# Substitutions in a minibinder against an alphaproteobacterial toxin

The binder covers a surface made of a helix near the target's C-terminus, several strands and the adjoining loops, where hydrophobic side chains lie among charged ones. The target is a toxin from Alphaproteobacteria, or possibly one domain of it, and the binder is a three-helix protein of 85 residues. All structures and binding outcomes here are computed predictions, not laboratory measurements.

Target sequence: MTKQSYVLSHEAGLDLAEIEDYTAHEWGDAQAESYIRALFLAFEKLARNPQLGRRCSDVPGPFLVYGVGRHLIIYRFQEARDRLEILNVLHPSMDIAARMKQALDRRKQQ

Starting binder sequence: GLTPEEIFAELIAGLDELMARMRREGFPADEIFLVEQLRMYVADKRDEYRNGEITEAEVRHEMAGARNALDRLQVLVREAVEASQ

Modelled complex:
Amino acid sequence: MTKQSYVLSHEAGLDLAEIEDYTAHEWGDAQAESYIRALFLAFEKLARNPQLGRRCSDVPGPFLVYGVGRHLIIYRFQEARDRLEILNVLHPSMDIAARMKQALDRRKQQ
Amino acid sequence: GLTPEEIFAELIAGLDELMARMRREGFPADEIFLVEQLRMYVADKRDEYRNGEITEAEVRHEMAGARNALDRLQVLVREAVEASQ
């Protein structure tokens, strides 16, 4: 019997709410419920098997990426705490360029 | 038109070239990580297509979005490099 669990960051919680709203608007409530359930099942799967995700070679630290449907789950496993933390759930085609612009704009202002 | 395999190859090559330029220009690792996330998504869809999990029509739809994102990233990075000169 495993007691593995995970936590959602504040940002991941906001991401899930946005995904549910977007999916319900585009494809209806039943599809949104099914999709959100698939994401939570993936979180449980990752909590049991944190090594399923992939590391980025350029980013130091424990960040991992795992794909589900049209989204990427960004997470880390804190070995000292035996705990998985879901950091973000993002849509690569819709979110990444906006995040890049925001990052560049922040550097320009500093 | 390009086949699905040609679409994947062209996107991955463009993403790899963009990341290589960002490394040469000294971009922060977290910005390069954003581009790598898009590359991971494209590679995942390629694997799904090869496994018969998605259709050619689904590939064309999803990869059109990825191409648009890559085009926007290329402009943003080029402008950032030019502004730093």

Each round makes substitutions in the working design, the highest-ranked binder up to that point.

Round 1. Arginine 23, which forms a salt bridge from the binder's first helix to target Asp58, changes to lysine. Carrying Lys23, the binder is predicted to bind like the working design, which stays unchanged. Lysine rests against Asp58 and keeps the salt bridge, so either positive side chain appears to serve.

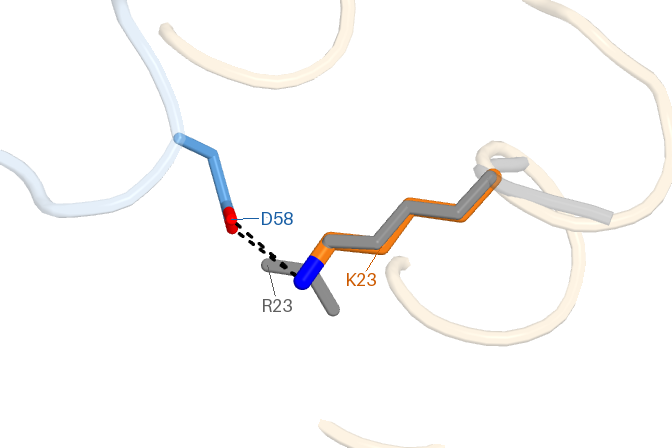
Arginine 23 to lysine beside target Asp58, with the old side chain gray, the new one orange and the target blue. These views use one predicted model apiece and draw its polar contacts as dashes; the text counts only contacts that most of the models share.

Round 2. Arginine 23, the partner of target Asp58, changes to glutamate, and phenylalanine 33, which lies against target Cys56, Val59 and Val65, to leucine. With both, the modelled association seems to deteriorate. Glu23 puts a negative charge near Asp58, while Leu33 trades Val65 for target Phe63. Repulsion, the smaller side chain or both may be responsible.

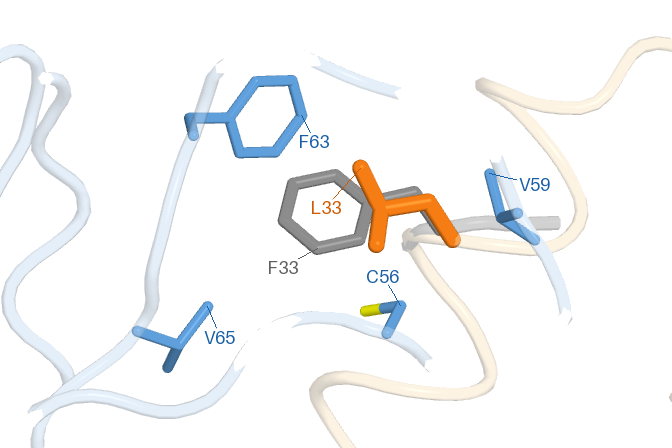
Phenylalanine 33 to leucine, with target Cys56, Val59, Phe63 and Val65.

Round 3. Alanine 66 in the third helix, which has a backbone hydrogen bond to target Ser93, changes to methionine. The substitution is predicted to preserve affinity and is not retained. Met66 lies against target Pro92 and Ser93, and packing is added elsewhere, evidently without net benefit.

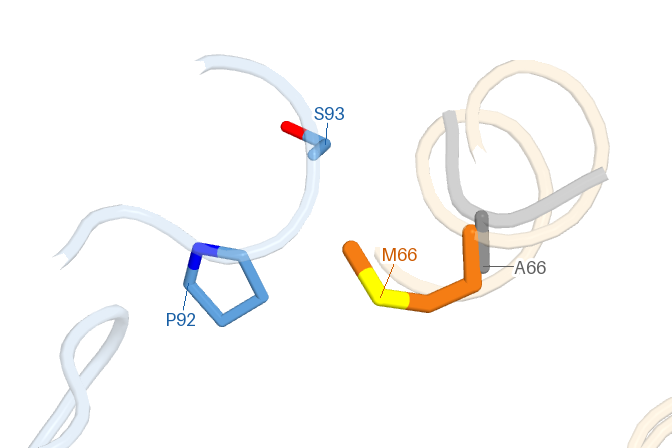
Alanine 66 to methionine, with target Pro92 and Ser93.

Round 4. In the second helix, glutamate 36 changes to isoleucine and tyrosine 41 to methionine. The glutamate touches target Cys56 near the like-charged Asp58, and the tyrosine meets target Arg70 and Pro92. The change hurts predicted binding. Ile36 keeps Cys56, while Met41 keeps only Pro92. Lost packing may outweigh the relief of repulsion, or position 36 may disfavor a branched side chain.

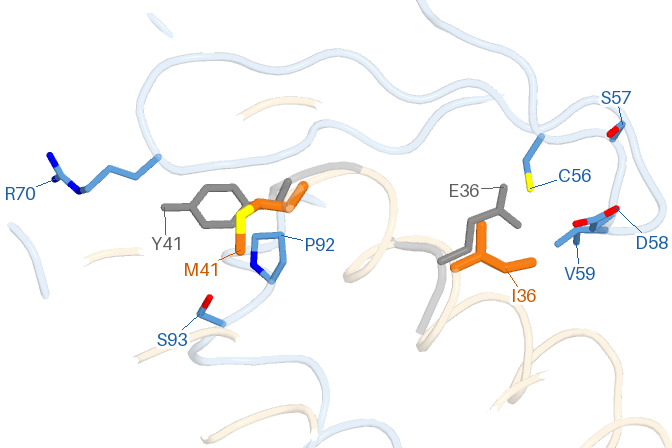
Tyrosine 41 to methionine and glutamate 36 to isoleucine, with target Cys56, Asp58, Arg70 and Pro92.

Round 5. Aspartate 44, salt-bridged to target Arg54, changes to histidine, and alanine 69, which touches target Ser93, to asparagine. Once both are made, the binder is expected to grip more tightly, and it becomes the working design. His44 rests on target Leu72 in a strand, and Asn69 hydrogen-bonds to the backbone of target Ile96 and Ala97. The pose shifts: binder Gln37 gains target Leu90 and binder Met40 gains target Val59 and Ile74, while some loop contacts disappear. An amide suits the exposed backbone at the start of a helix, but neither substitution can be credited alone.

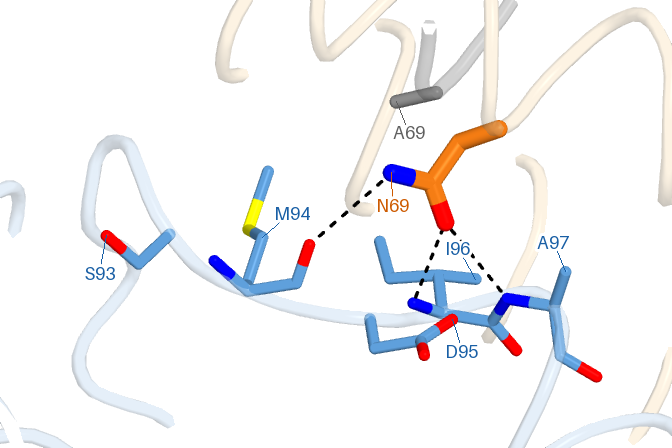
Alanine 69 to asparagine, with target Ser93 through Ala97.

Round 6. Glutamate 36, now only grazing target Val59 and Pro60, changes to alanine, and glutamate 48, just within reach of target Gly69, to leucine. The variant looks like a better binder in the prediction and becomes the working design. Ala36 settles against Val59, while Leu48 remains marginal. A closer fit at Val59 or the removal of two unpaired charges could explain the gain.

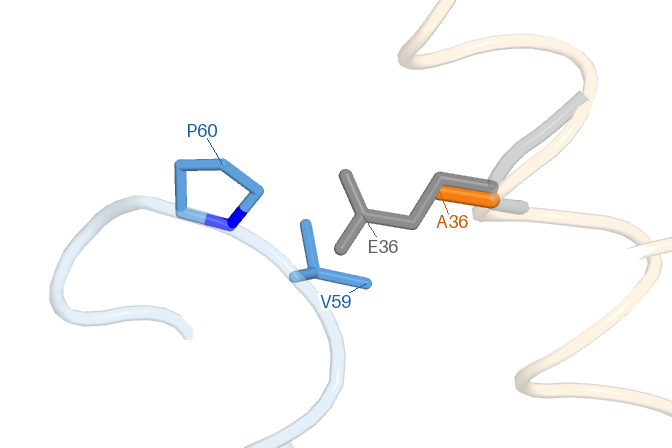
Glutamate 36 to alanine, with target Val59 and Pro60.

Round 7. Phenylalanine 33, now against target Phe63, changes to methionine, and glutamine 37 to glutamate. The glutamine touches target Ile74 and Leu90 and hydrogen-bonds to target Asn88. Carrying both, the binder is predicted to bind worse. Met33 keeps Phe63, and Glu37 keeps the hydrogen bond but loses Ile74. A charge beside hydrophobic strand residues may be costly, as may the loss of the aromatic ring.

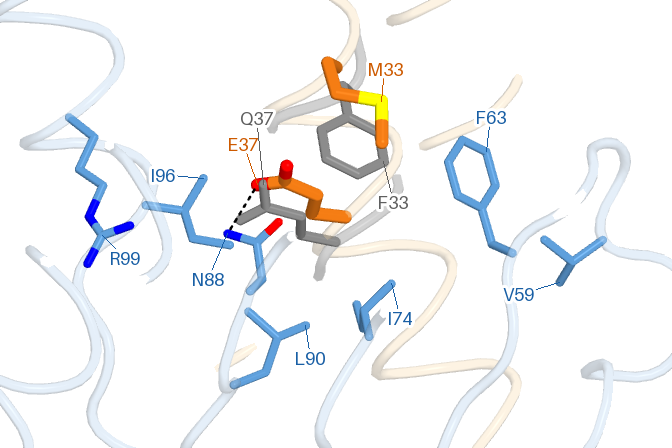
Glutamine 37 to glutamate and phenylalanine 33 to methionine, with target Phe63, Ile74, Asn88 and Leu90.

Round 8. Leucine 48, which brushes target Gly69, changes to alanine, and leucine 73, seated on target Ile96, Ala97 and Met100, to arginine. With these, the modelled association seems to deteriorate sharply. No reliable pose emerges, so new contacts cannot be assigned. A charge forced against the hydrophobic face of the target helix is a plausible cause, though it is not tested alone.

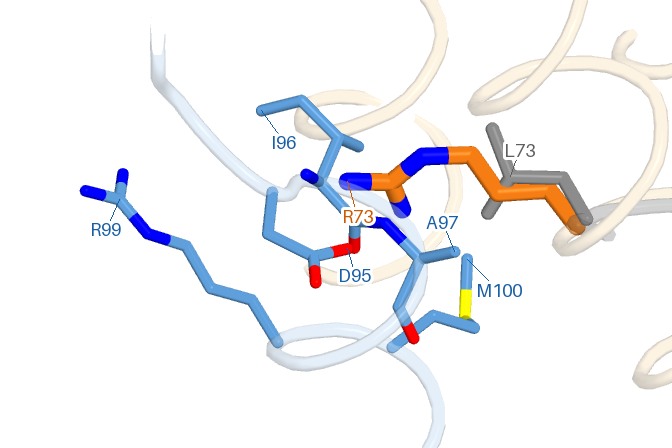
Leucine 73 to arginine, overlaid on the working design's pose, with target Ile96, Ala97 and Met100.

Round 9. Proline 28, a loop residue against target Arg107, changes to glutamate, and histidine 44, on target Leu72, to leucine. The pair is predicted to reduce affinity. Glu28 makes no lasting contact, although Leu44 reaches target Cys56, Val65 and Leu72. Binder Glu31 loses its packing with target Ala103 and Arg107, and binder Gln37 its hydrogen bond to target Asn88. The added hydrophobic contact apparently fails to compensate.

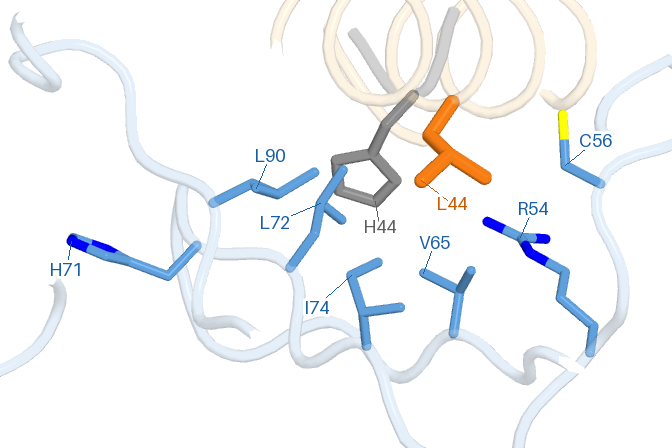
Histidine 44 to leucine, with target Cys56, Val65 and Leu72.

Round 10. Tyrosine 41, which spans target Leu90, His91, Pro92 and Met94, changes to isoleucine. The change is neutral for predicted binding and is not kept. Ile41 touches only Leu90, which binder Met40 now also reaches. The ring's wider coverage of the loop thus seems dispensable in this pose.

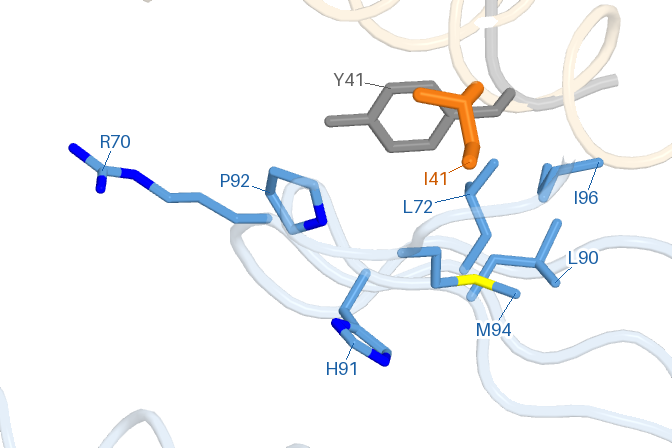
Tyrosine 41 to isoleucine, with target Leu90, His91, Pro92 and Met94.

Round 11. Leucine 34, lying on target Arg99 and Met100, changes to glutamine, and leucine 38, which skims target Met94 and Ile96, to phenylalanine. Once both are made, the binder is expected to grip far more loosely. Gln34 scarcely reaches the target helix, while Phe38 meets Ile96. Binder Gln37 and Arg39 lose their packing with target Leu90 and Asp58, respectively. The loss of a hydrophobic anchor, crowding by the ring or both may be the cause.

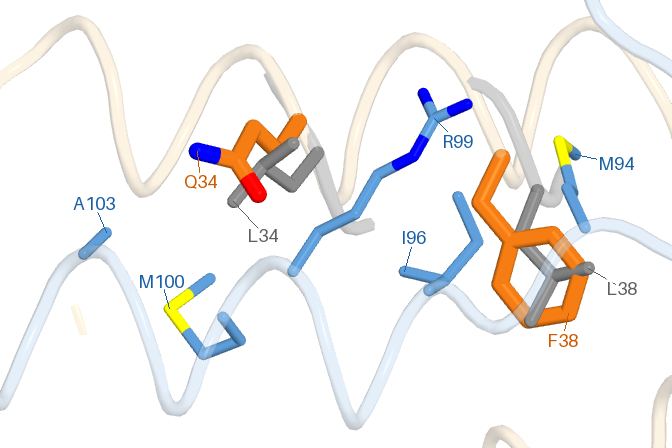
Leucine 34 to glutamine and leucine 38 to phenylalanine, with target Ile96, Arg99 and Met100.

Round 12. Asparagine 69, hydrogen-bonded to the backbone of target Ile96 and Ala97, changes to histidine. As modelled, the variant looks like a worse binder. His69 bonds instead to the backbone of target Met94 and leans on target Asp95. This single substitution suggests that the amide fits the start of the target helix better than the larger ring does.

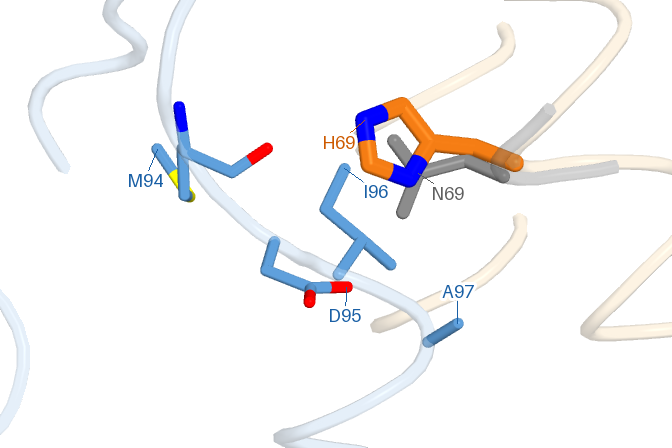
Asparagine 69 to histidine, with target Met94 through Ala97.

Round 13. Phenylalanine 27, a loop residue grazing target Leu104 and Arg107, changes to tryptophan, and histidine 44, on target Leu72, to methionine. Carrying both, the binder is predicted to bind worse. Trp27 engages Leu104 and Met44 keeps Leu72, but binder Met22 loses target Met100. The larger ring may disturb nearby packing, or position 44 may prefer histidine's polar ring.

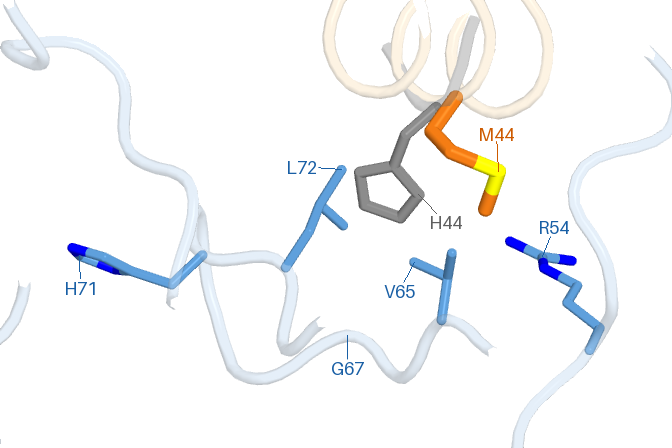
Histidine 44 to methionine, with target Val65, Gly67 and Leu72.

Round 14. Proline 28, against target Arg107, changes to glutamine. With Gln28, the modelled association seems to hold, and the working design stays. Glutamine only brushes Arg107, binder Glu31 loses the same packing as in round 9, and binder Phe27 gains target Leu104. This edge appears tolerant, which points to Leu44 or the charge of Glu28 as the liability in that round.

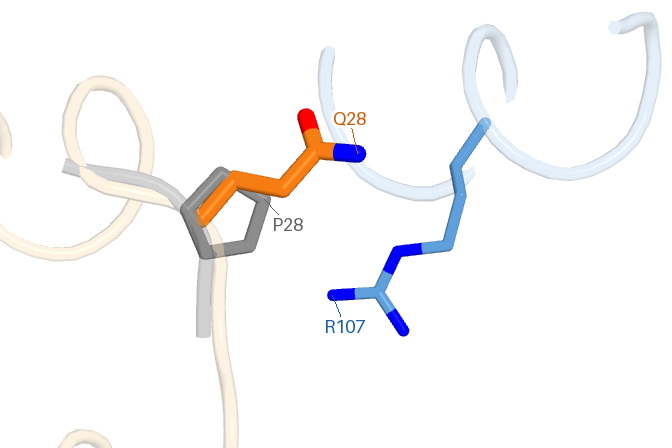
Proline 28 to glutamine, with target Arg107.

Round 15. Phenylalanine 27, in light contact with target Leu104 and Arg107, changes to valine, and glutamate 62, currently without a steady partner, to lysine. The pair is predicted to reduce affinity. Val27 makes no persistent contact, and Lys62 lies near target Arg70. Repulsion between these positive charges is a likely contributor, although the valine may share the cost.

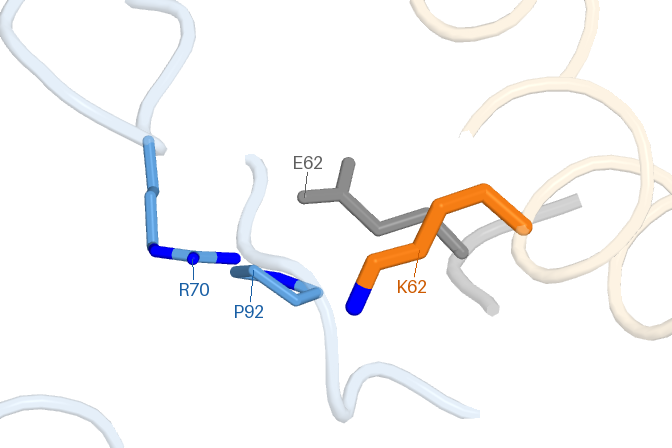
Glutamate 62 to lysine, with target Arg70 and Pro92.

Round 16. Methionine 40, set against target Cys56, Val59 and Ile74, changes to phenylalanine, and leucine 73, on target Ile96, Ala97 and Met100, to tyrosine. The change severely hurts predicted binding. The binder can no longer be placed with confidence. Rigid aromatic rings may overfill one or both sites.

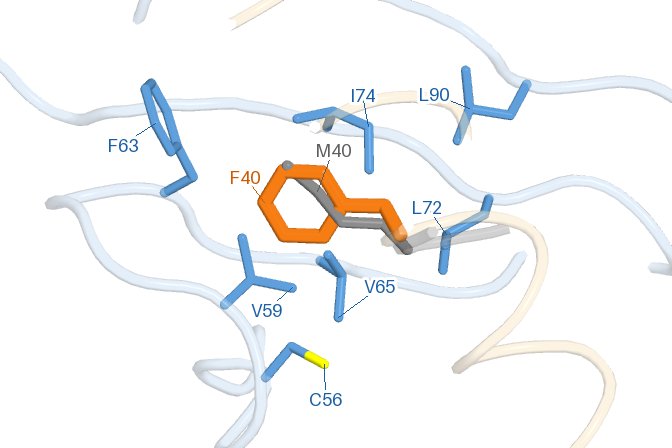
Methionine 40 to phenylalanine, with target Cys56, Val59 and Ile74.

Round 17. Lysine 45, which just reaches target Arg70, changes to threonine. Once this is made, the binder is expected to grip more tightly, and it becomes the working design. Thr45 has no stable contact itself. However, binder His44 gains a hydrogen bond to the backbone of target Gly69, and binder Leu48 and Phe33 meet target Arg70 and Ile74, respectively. Removing a long, positive side chain near Arg70 may let the second helix settle closer.

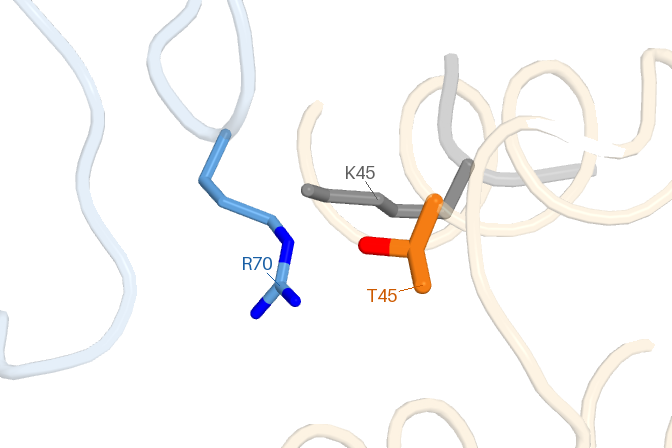
Lysine 45 to threonine, with target Arg70.

Round 18. Alanine 36, resting on target Val59, changes to glutamine. The variant looks like a worse binder in the prediction. Gln36 only skims target Val59 and Pro60, as glutamate did earlier, and binder Phe33 loses target Ile74. A small side chain probably allows a closer approach to this loop.

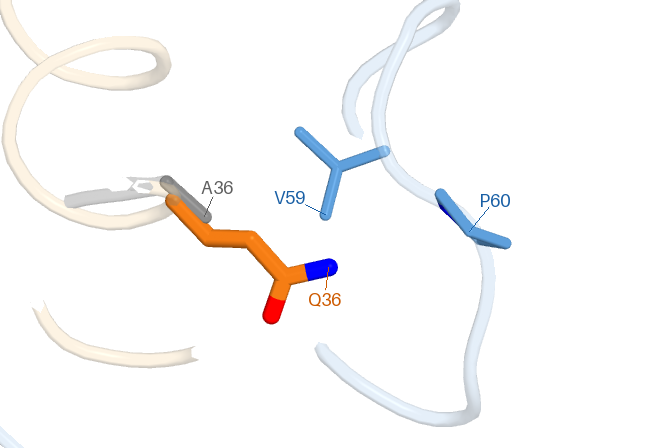
Alanine 36 to glutamine, with target Val59 and Pro60.

Round 19. Arginine 23, now without a steady contact, and arginine 39, salt-bridged to target Asp58, both change to alanine. Carrying them, the binder is predicted to bind like the working design, which is retained. Neither alanine engages the target, while binder Met40 gains target Cys56. The salt bridge seems to add little, perhaps because water competes for its charges.

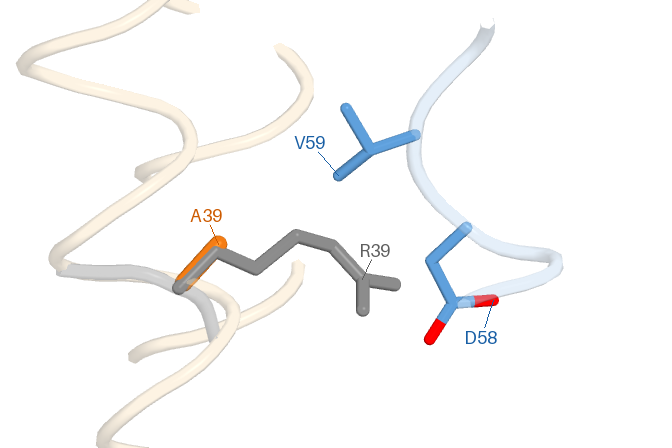
Arginine 39 to alanine, with target Asp58 and Val59.

The best design overall is that of round 17, which differs from the start by Ala36, His44, Thr45, Leu48 and Asn69. It is predicted to bind far better than the start, and its interface is modelled with confidence.

Final binder sequence: GLTPEEIFAELIAGLDELMARMRREGFPADEIFLVAQLRMYVAHTRDLYRNGEITEAEVRHEMAGARNNLDRLQVLVREAVEASQ

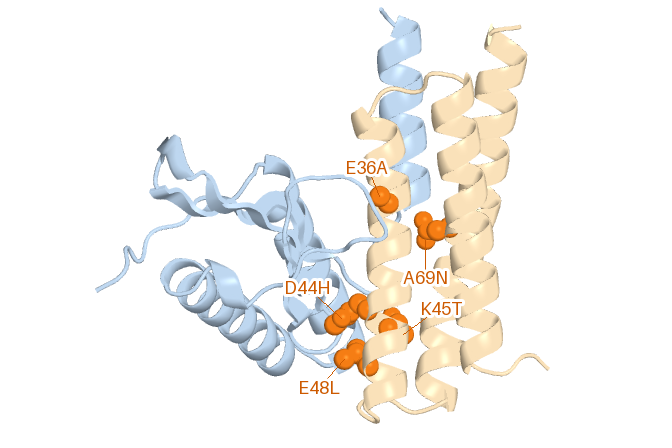
The final complex, with the target pale blue, the binder pale orange and the side chains that differ from the start as orange spheres.

The predictions favor a binder that covers two hydrophobic patches. On the target helix, around Ile96 and Met100, they favor leucines at binder positions 34 and 73, supported by binder Met22 and Leu76. Across target Val59, Phe63, Ile74 and Leu90, they favor binder Phe33, a flexible Met40 and a neutral Gln37 that hydrogen-bonds to target Asn88. Every large predicted loss involves a polar, charged or aromatic replacement at position 34 or 73, although always with a second substitution.

Around this core, the predictions favor a small residue at binder position 36, asparagine at 69 for the target's exposed backbone, and threonine over lysine at 45. Histidine at 44 is also favored, on the evidence of paired substitutions only. They disfavor a long polar side chain at 36 and appear to disfavor positive charge near target Arg70. Binder positions 23, 28, 39, 41 and 66 each accept at least one replacement with little predicted effect.